An arginine, flanked by exposed hydrophobic side chains and a charged tail, is the most distinctive residue of this site on a bacterial acyl carrier protein. The binder was an antibody Fv.

Target: MKTEIRYGINAIRELLRATGRTPGDIFTEGFDPRDVDFGLSIIWAGLLWQNRDLTVEEVGDFCDEEDGRYVALIGEATEKLISAFRRSFGLKDDEESEGKN

Starting Fv: VH: DVQLQESGPSLVKPSQTLSLTCSVTGDSVTSDYWSWIRKFPGNRLEYMGYVSSRGSTNYNPSLKSRISITRDTSKNQYYLDLNSVTTEDTATYYCANLEKYYWGQGTLVTVSA VL: DIVLTQSPATLSVTPGNSVSLSCRASQSVMNALHWYQQKSHESPRLLIKYVFIQGSGIPSRFSGSGSGTDFTLSINSVETEDFGMYFCQQDLGDRVTFGGGTKLEIK

Computed backbone of the complex, before any changes:
Amino acid sequence: MKTEIRYGINAIRELLRATGRTPGDIFTEGFDPRDVDFGLSIIWAGLLWQNRDLTVEEVGDFCDEEDGRYVALIGEATEKLISAFRRSFGLKDDEESEGKN
Amino acid sequence: DVQLQESGPSLVKPSQTLSLTCSVTGDSVTSDYWSWIRKFPGNRLEYMGYVSSRGSTNYNPSLKSRISITRDTSKNQYYLDLNSVTTEDTATYYCANLEKYYWGQGTLVTVSA
Amino acid sequence: DIVLTQSPATLSVTPGNSVSLSCRASQSVMNALHWYQQKSHESPRLLIKYVFIQGSGIPSRFSGSGSGTDFTLSINSVETEDFGMYFCQQDLGDRVTFGGGTKLEIK
Repeated sequence: MKTEIRYGINAIRELLRATGRTPGDIFTEGFDPRDVDFGLSIIWAGLLWQNRDLTVEEVGDFCDEEDGRYVALIGEATEKLISAFRRSFGLKDDEESEGKN
Repeated sequence: DVQLQESGPSLVKPSQTLSLTCSVTGDSVTSDYWSWIRKFPGNRLEYMGYVSSRGSTNYNPSLKSRISITRDTSKNQYYLDLNSVTTEDTATYYCANLEKYYWGQGTLVTVSA
Repeated sequence: DIVLTQSPATLSVTPGNSVSLSCRASQSVMNALHWYQQKSHESPRLLIKYVFIQGSGIPSRFSGSGSGTDFTLSINSVETEDFGMYFCQQDLGDRVTFGGGTKLEIK
């Protein structure tokens, strides 16, 4: 499984559809990576750009294949999801947020 | 591998401009955000501002246009100019990349008559 | 601006005991909350980034928790080298702010 995590707007949309949490709720509350149900959804959404057929269960099984994989993936996903929210809400002046994809 | 090094005067007179240089090795000032932070006596940290990879700037409003952050990409350096200093600007000044968590060693600047 | 309030201002502890340091934000910073250690005459050192991710080379006795507005840095079995200043910092947007710090000192 390719493990590069990326959050475009479509990945954020799929995450919100799967979890039922609005952008406003996630932005205001943050999230706790120890909530594995939400954490796996975050990782899954970040992997969808390379494989649209990927399931959350497959991500869970992949994390189980190696000790510490979940912690490593949720760490990367957390950092990248925050960066994507910054771009979507215009919170930080970033070259990527200026429309250079 | 990445090093940031502050340089400049350690003593500045009131009303003058404090000018500091950050020399960056192991990374390019044309990537990321490059910041200045200062630590006052009493251990309070204040974020001063940044220059971005594209050369745009963002400044702490409390510095009220006294501040200018610039860069020279050919020297891989970026700079702090703080105008019209007073004794309240006495602090240890750090250059930093807060996206990668690199900090310079800091340089104490004393503003004194 | 987002104000980060750290408590207590000073925390006295006997080496070997465990402590928790608090950082509270005036509004949500999501998970964009980081912890630094600064010893006398040194630059700040990253301990924990994004609430719970340990910085490179940081001992496992340092851990972070919380989300949104309430954050905790925990130090299990404090060692003598751990005494110094601890700061939280947020960077959700362009306006980075730091907490006022907690001084960890020997009891």

The structures and all effects on binding were predicted by computer, not measured. Numbering is sequential along each chain. Binder residues are marked VH or VL, and unmarked residues belong to the target.

In the starting model, which served as the first lead, VL D91 formed a salt bridge with that arginine, R86. CDR-L1 lay against F27 and F31, CDR-L2 against the helix carrying T78 and I82, and CDR-L3 and VH along the tail from L91 to E95.

## Design 1

VH S53→G + VH E99→D left predicted binding essentially unchanged. The glycine in CDR-H2 gave up a hydrogen bond to E95, while the CDR-H3 aspartate formed salt bridges with K92 and K100, where the glutamate had only grazed K92. Gain and loss may have cancelled.

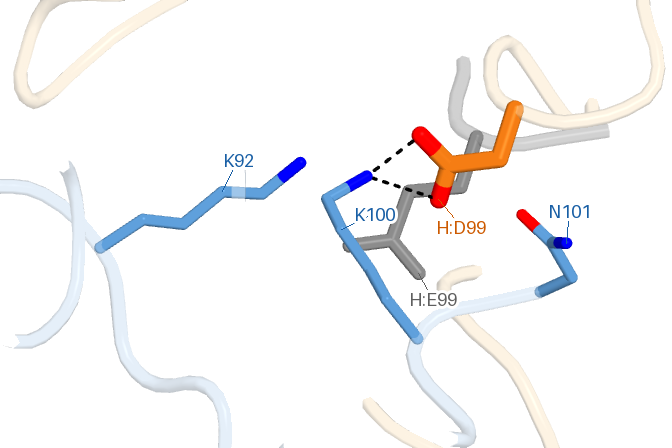
VH E99→D near K92, K100 and N101, with the old side chain gray, the new one orange and target residues blue. In every panel, a dashed line is a polar contact in that particular model; some don't hold up in repeat predictions, and the text doesn't count them.

## Design 2

VL M30→L + VL D94→W came out about level in the prediction. Leucine covered the same hydrophobic patch as methionine: I26, F27, I82 and F85. Tryptophan kept the backbone-to-backbone hydrogen bond with L91, which needs no particular side chain, but lost the aspartate's contacts with K92 and D93.

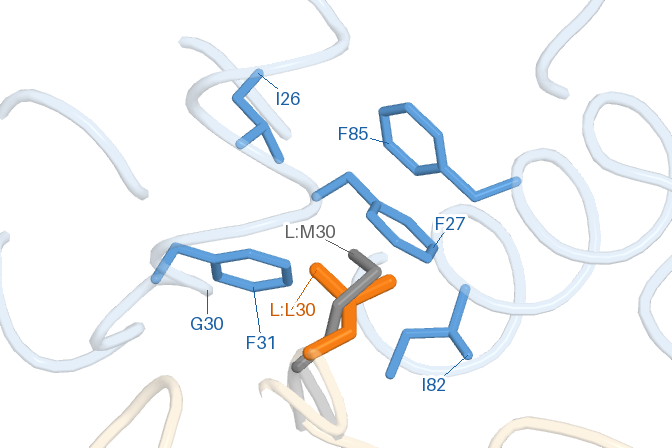
VL M30→L among I26, F27, F31, I82 and F85.

## Design 3

With VL Y50→R + VL D94→V, predicted binding was sharply reduced, and no reliable pose emerged. The CDR-L2 tyrosine had lain across T78, E79 and I82, a surface that probably suits a ring better than a flexible, charged chain. Since VL position 94 had accepted tryptophan, the arginine is the likelier cause.

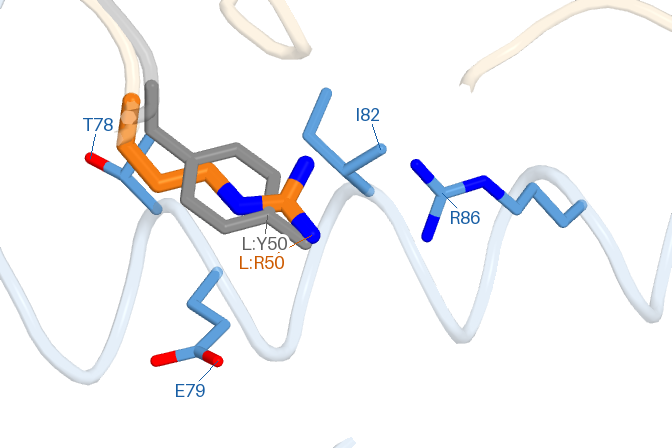
VL Y50→R laid onto the earlier pose, beside T78, E79, I82 and R86.

## Design 4

VL M30→L + VL F52→I fell far behind in the prediction, with the complex left uncertain. The leucine had been tolerated in design 2, so suspicion falls on the isoleucine, which replaced a CDR-L2 ring resting on P33 and T78.

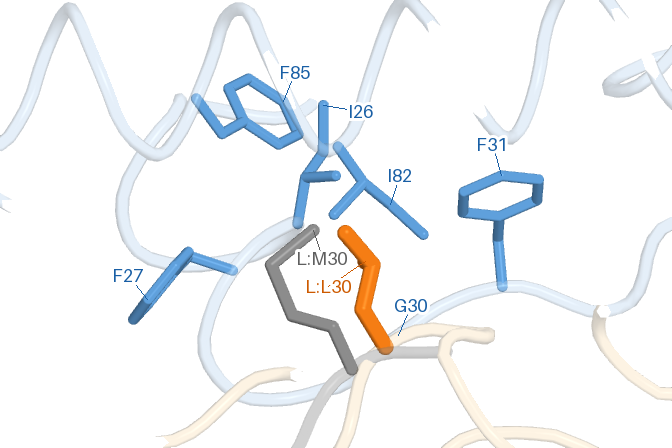
VL M30→L with I26, F27, F31, I82 and F85.

## Design 5

Predicted binding dropped steeply with VL Y50→F + VL F52→K, again without a dependable pose. The first substitution removed only a hydroxyl, whereas the second put a charge where a ring had met P33 and T78. The lysine looks more disruptive, but the two were not separated.

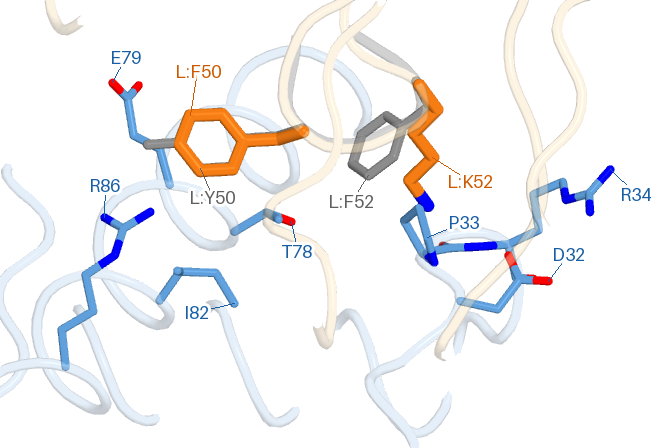
VL Y50→F + VL F52→K laid onto the earlier pose, near P33, T78, E79 and I82.

## Design 6

VH Y50→N + VL K49→P came out behind in the prediction. Light contacts with D93 and E79, respectively, disappeared, and the pose shifted, bringing VL A32 onto I82. Such small losses explain little. A framework proline just before CDR-L2 may have distorted the loop.

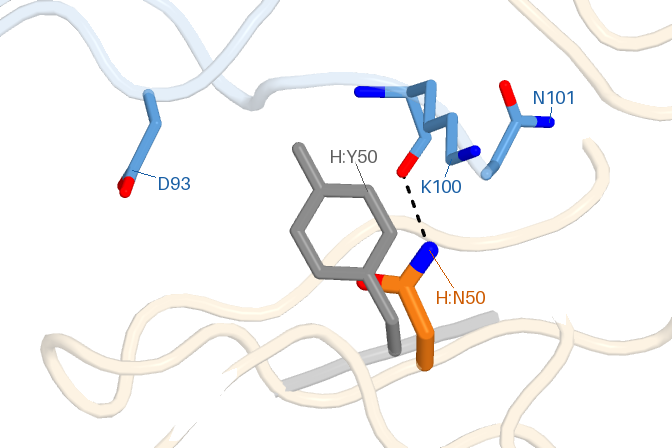
VH Y50→N near D93, K100 and N101.

## Design 7

VL F52→V greatly reduced predicted binding and left no trustworthy pose. This single substitution isolated the position. Valine is hydrophobic but probably too short to span P33 and T78, and the isoleucine and lysine designs also fit a need for a broad, flat ring.

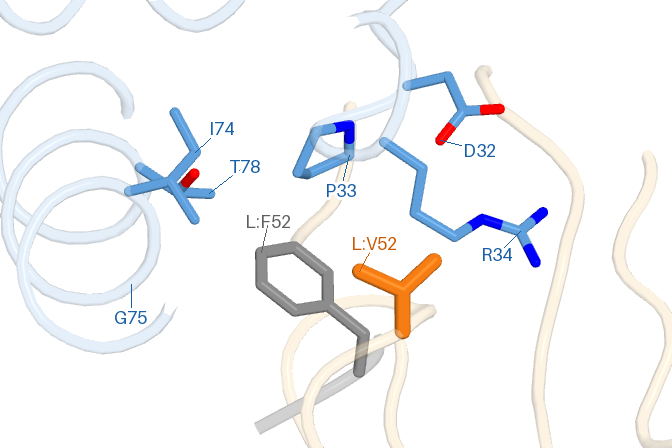
VL F52→V near P33, I74, G75 and T78.

## Design 8

For VL G93→L + VL D94→E, predicted binding hardly moved. In CDR-L3, leucine packed against L91, which glycine had only brushed, and VL A32 reached I82. Glutamate still touched K92 but lost the hydrogen bonds to the L91 and D93 backbone, possibly offsetting the added packing.

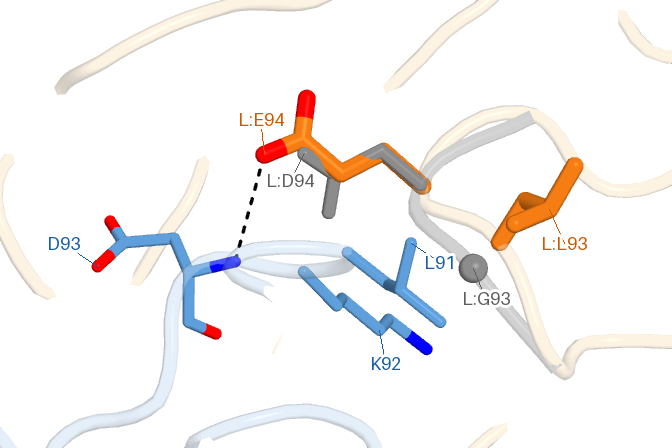
VL G93→L + VL D94→E beside L91, K92 and D93.

## Design 9

VL D91→Y + VL L92→V reduced predicted binding. Both positions kept their backbone hydrogen bonds to R86. However, tyrosine traded the R86 salt bridge for a hydrogen bond to K92, and the shorter valine no longer reached F27 or L91. Either loss could have mattered.

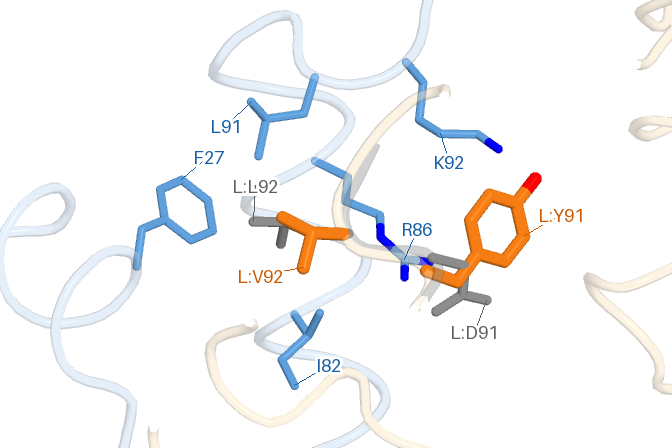
VL D91→Y + VL L92→V with F27, I82, R86, L91 and K92.

## Design 10

The prediction put VL D91→L behind the current lead. Leucine made only a glancing contact with R86, losing both the salt bridge and the backbone hydrogen bond. The pose shifted, and VH Y33 came off K92. Together with design 9, this suggests that R86 needs an acidic partner.

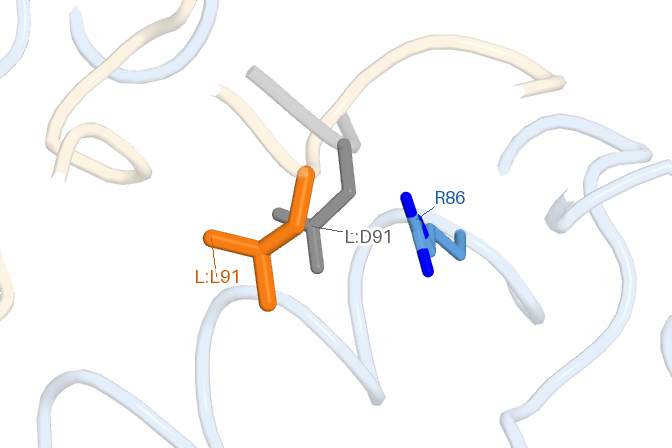
VL D91→L next to R86.

## Design 11

VL G93→V came out far ahead in the prediction and became the current lead. Valine turned a marginal contact into packing on L91, and VL A32 settled on I82. Leucine had made the same contacts in design 8 without a net gain, so either its accompanying glutamate masked the benefit or the compact, branched valine supports the loop better.

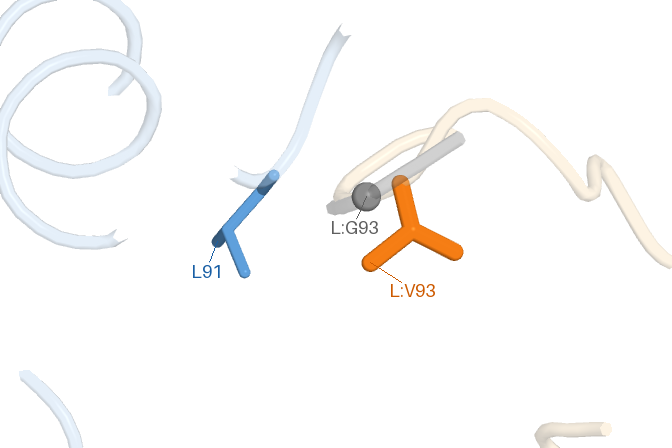
VL G93→V next to L91.

## Design 12

Predicted binding improved with VL L92→M + VL R95→N, and both were carried forward. The longer, flexible methionine kept F27 and L91 and added I82, although the backbone hydrogen bond to R86 was gone. VH Y33 regained a hydrogen bond to the D94 backbone. Neither residue at VL position 95 made steady contact, so methionine is the more plausible contributor, but it was not tested alone.

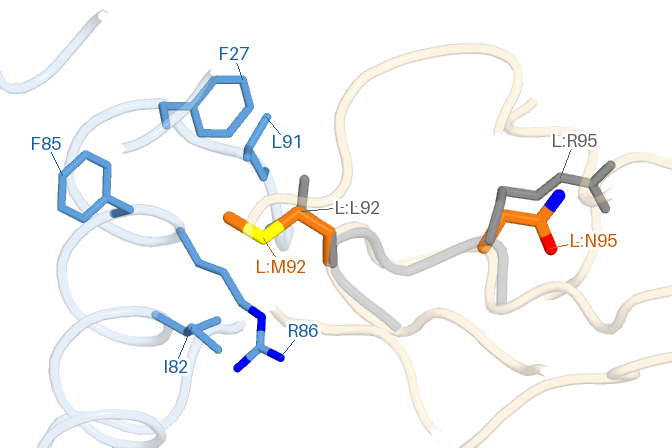
VL L92→M + VL R95→N with F27, I82, F85, R86 and L91.

## Design 13

VL V51→A + VL I53→V came out ahead in the prediction and joined the current lead. VL position 51 stayed out of contact, and the new valine merely skimmed G75. The changes were mostly next door: VL F52 left D32 to pack on I74 and T78, and VL N31 moved from I82 to T78. Smaller neighbours may have let the ring sit better against the helix.

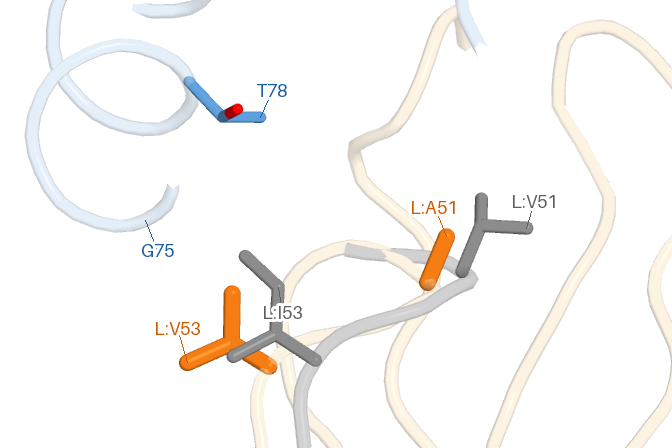
VL V51→A + VL I53→V with G75 and T78.

## Design 14

VH S52→Y + VL Y50→K cut predicted binding heavily, and no pose could be assigned with confidence. The CDR-H2 serine had hydrogen-bonded to D94, where tyrosine may be too bulky. Lysine removed the ring over T78, E79 and I82, echoing design 3, though either substitution could be responsible.

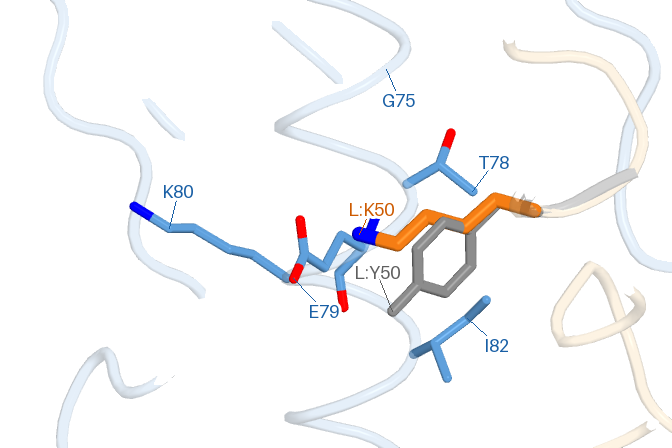
VL Y50→K laid onto the earlier pose, near T78, E79, K80 and I82.

## Design 15

With VH S52→E + VL N31→D, the design fell behind in the prediction. Glutamate lost the serine's hold on D94, plausibly through charge repulsion, and the VH S56 hydrogen bond to D94 went too. The CDR-L1 aspartate kept its contacts with F31 but lost T78, while VL M30 left L81 and VL F52 left I74.

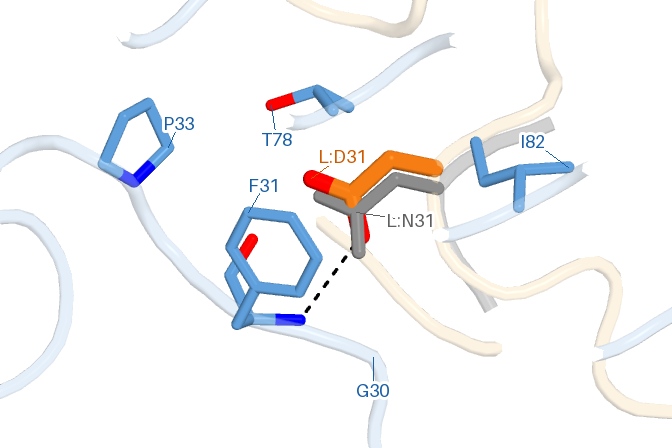
VL N31→D near F31, P33, T78 and I82.

## Design 16

VH Y33→R + VH K100→Y made no appreciable difference to predicted binding. Arginine gave up the CDR-H1 tyrosine's packing and hydrogen bond at D94 and sat close to the like-charged K92. The new CDR-H3 tyrosine, unlike the lysine, engaged the target, packing on and hydrogen-bonding to N101, which perhaps compensated.

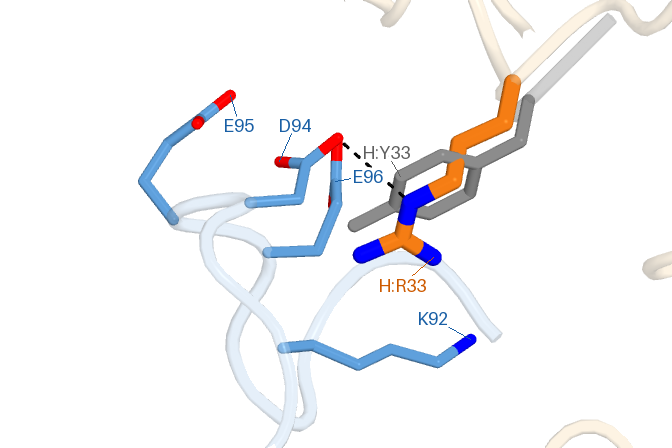
VH Y33→R near K92, D94, E95 and E96.

## Design 17

VH N58→R + VL S28→D finished far behind in the prediction. Arginine made no steady contact where asparagine had grazed D93. Aspartate still touched T28 but lost the serine's hydrogen bonds to the F27 and T28 backbone, probably because a carboxylate cannot donate as a hydroxyl does. Both CDR-L2 rings also lost some helix contact, and a new VH E99 salt bridge to K92 did not make up the deficit.

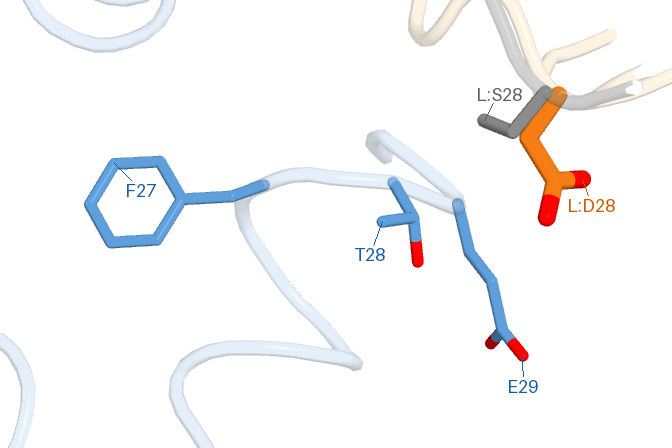
VL S28→D beside F27, T28 and E29.

## What the predictions favor

Design 13 was the best overall, far ahead of the start in predicted binding and with a confidently modelled interface. It carried VL V51→A + VL I53→V + VL L92→M + VL G93→V + VL R95→N.

Final Fv: VH: DVQLQESGPSLVKPSQTLSLTCSVTGDSVTSDYWSWIRKFPGNRLEYMGYVSSRGSTNYNPSLKSRISITRDTSKNQYYLDLNSVTTEDTATYYCANLEKYYWGQGTLVTVSA VL: DIVLTQSPATLSVTPGNSVSLSCRASQSVMNALHWYQQKSHESPRLLIKYAFVQGSGIPSRFSGSGSGTDFTLSINSVETEDFGMYFCQQDMVDNVTFGGGTKLEIK

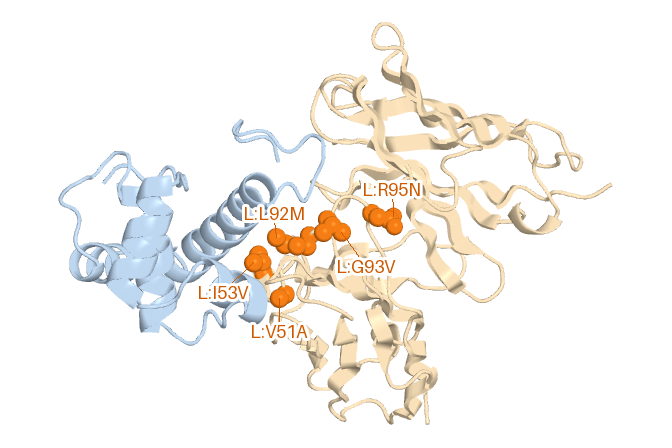
The final complex, with the target pale blue, the binder pale orange and side chains that differ from the start as orange spheres.

The predictions favor a binder that covers this target's hydrophobic face, mainly through VL. That means methionine or leucine at VL 30 for F27, I82 and F85, a long nonpolar side chain at VL 92, and valine at VL 93 against L91, the clearest single gain. They also favor phenylalanine at VL 52 over P33, I74 and T78, probably with small neighbours, and keeping tyrosine at VL 50, although that position was never changed alone.

Around this core, the preferred polar residues are aspartate at VL 91 for R86 and, on evidence from paired substitutions, serines at VL 28 for the F27 and T28 backbone and at VH 52 for D94. New contacts with K100 and N101 brought no net predicted gain. The changes to avoid are replacing the CDR-L2 rings with aliphatic or basic side chains, removing the acid opposite R86, and putting carboxylates in place of those two serines.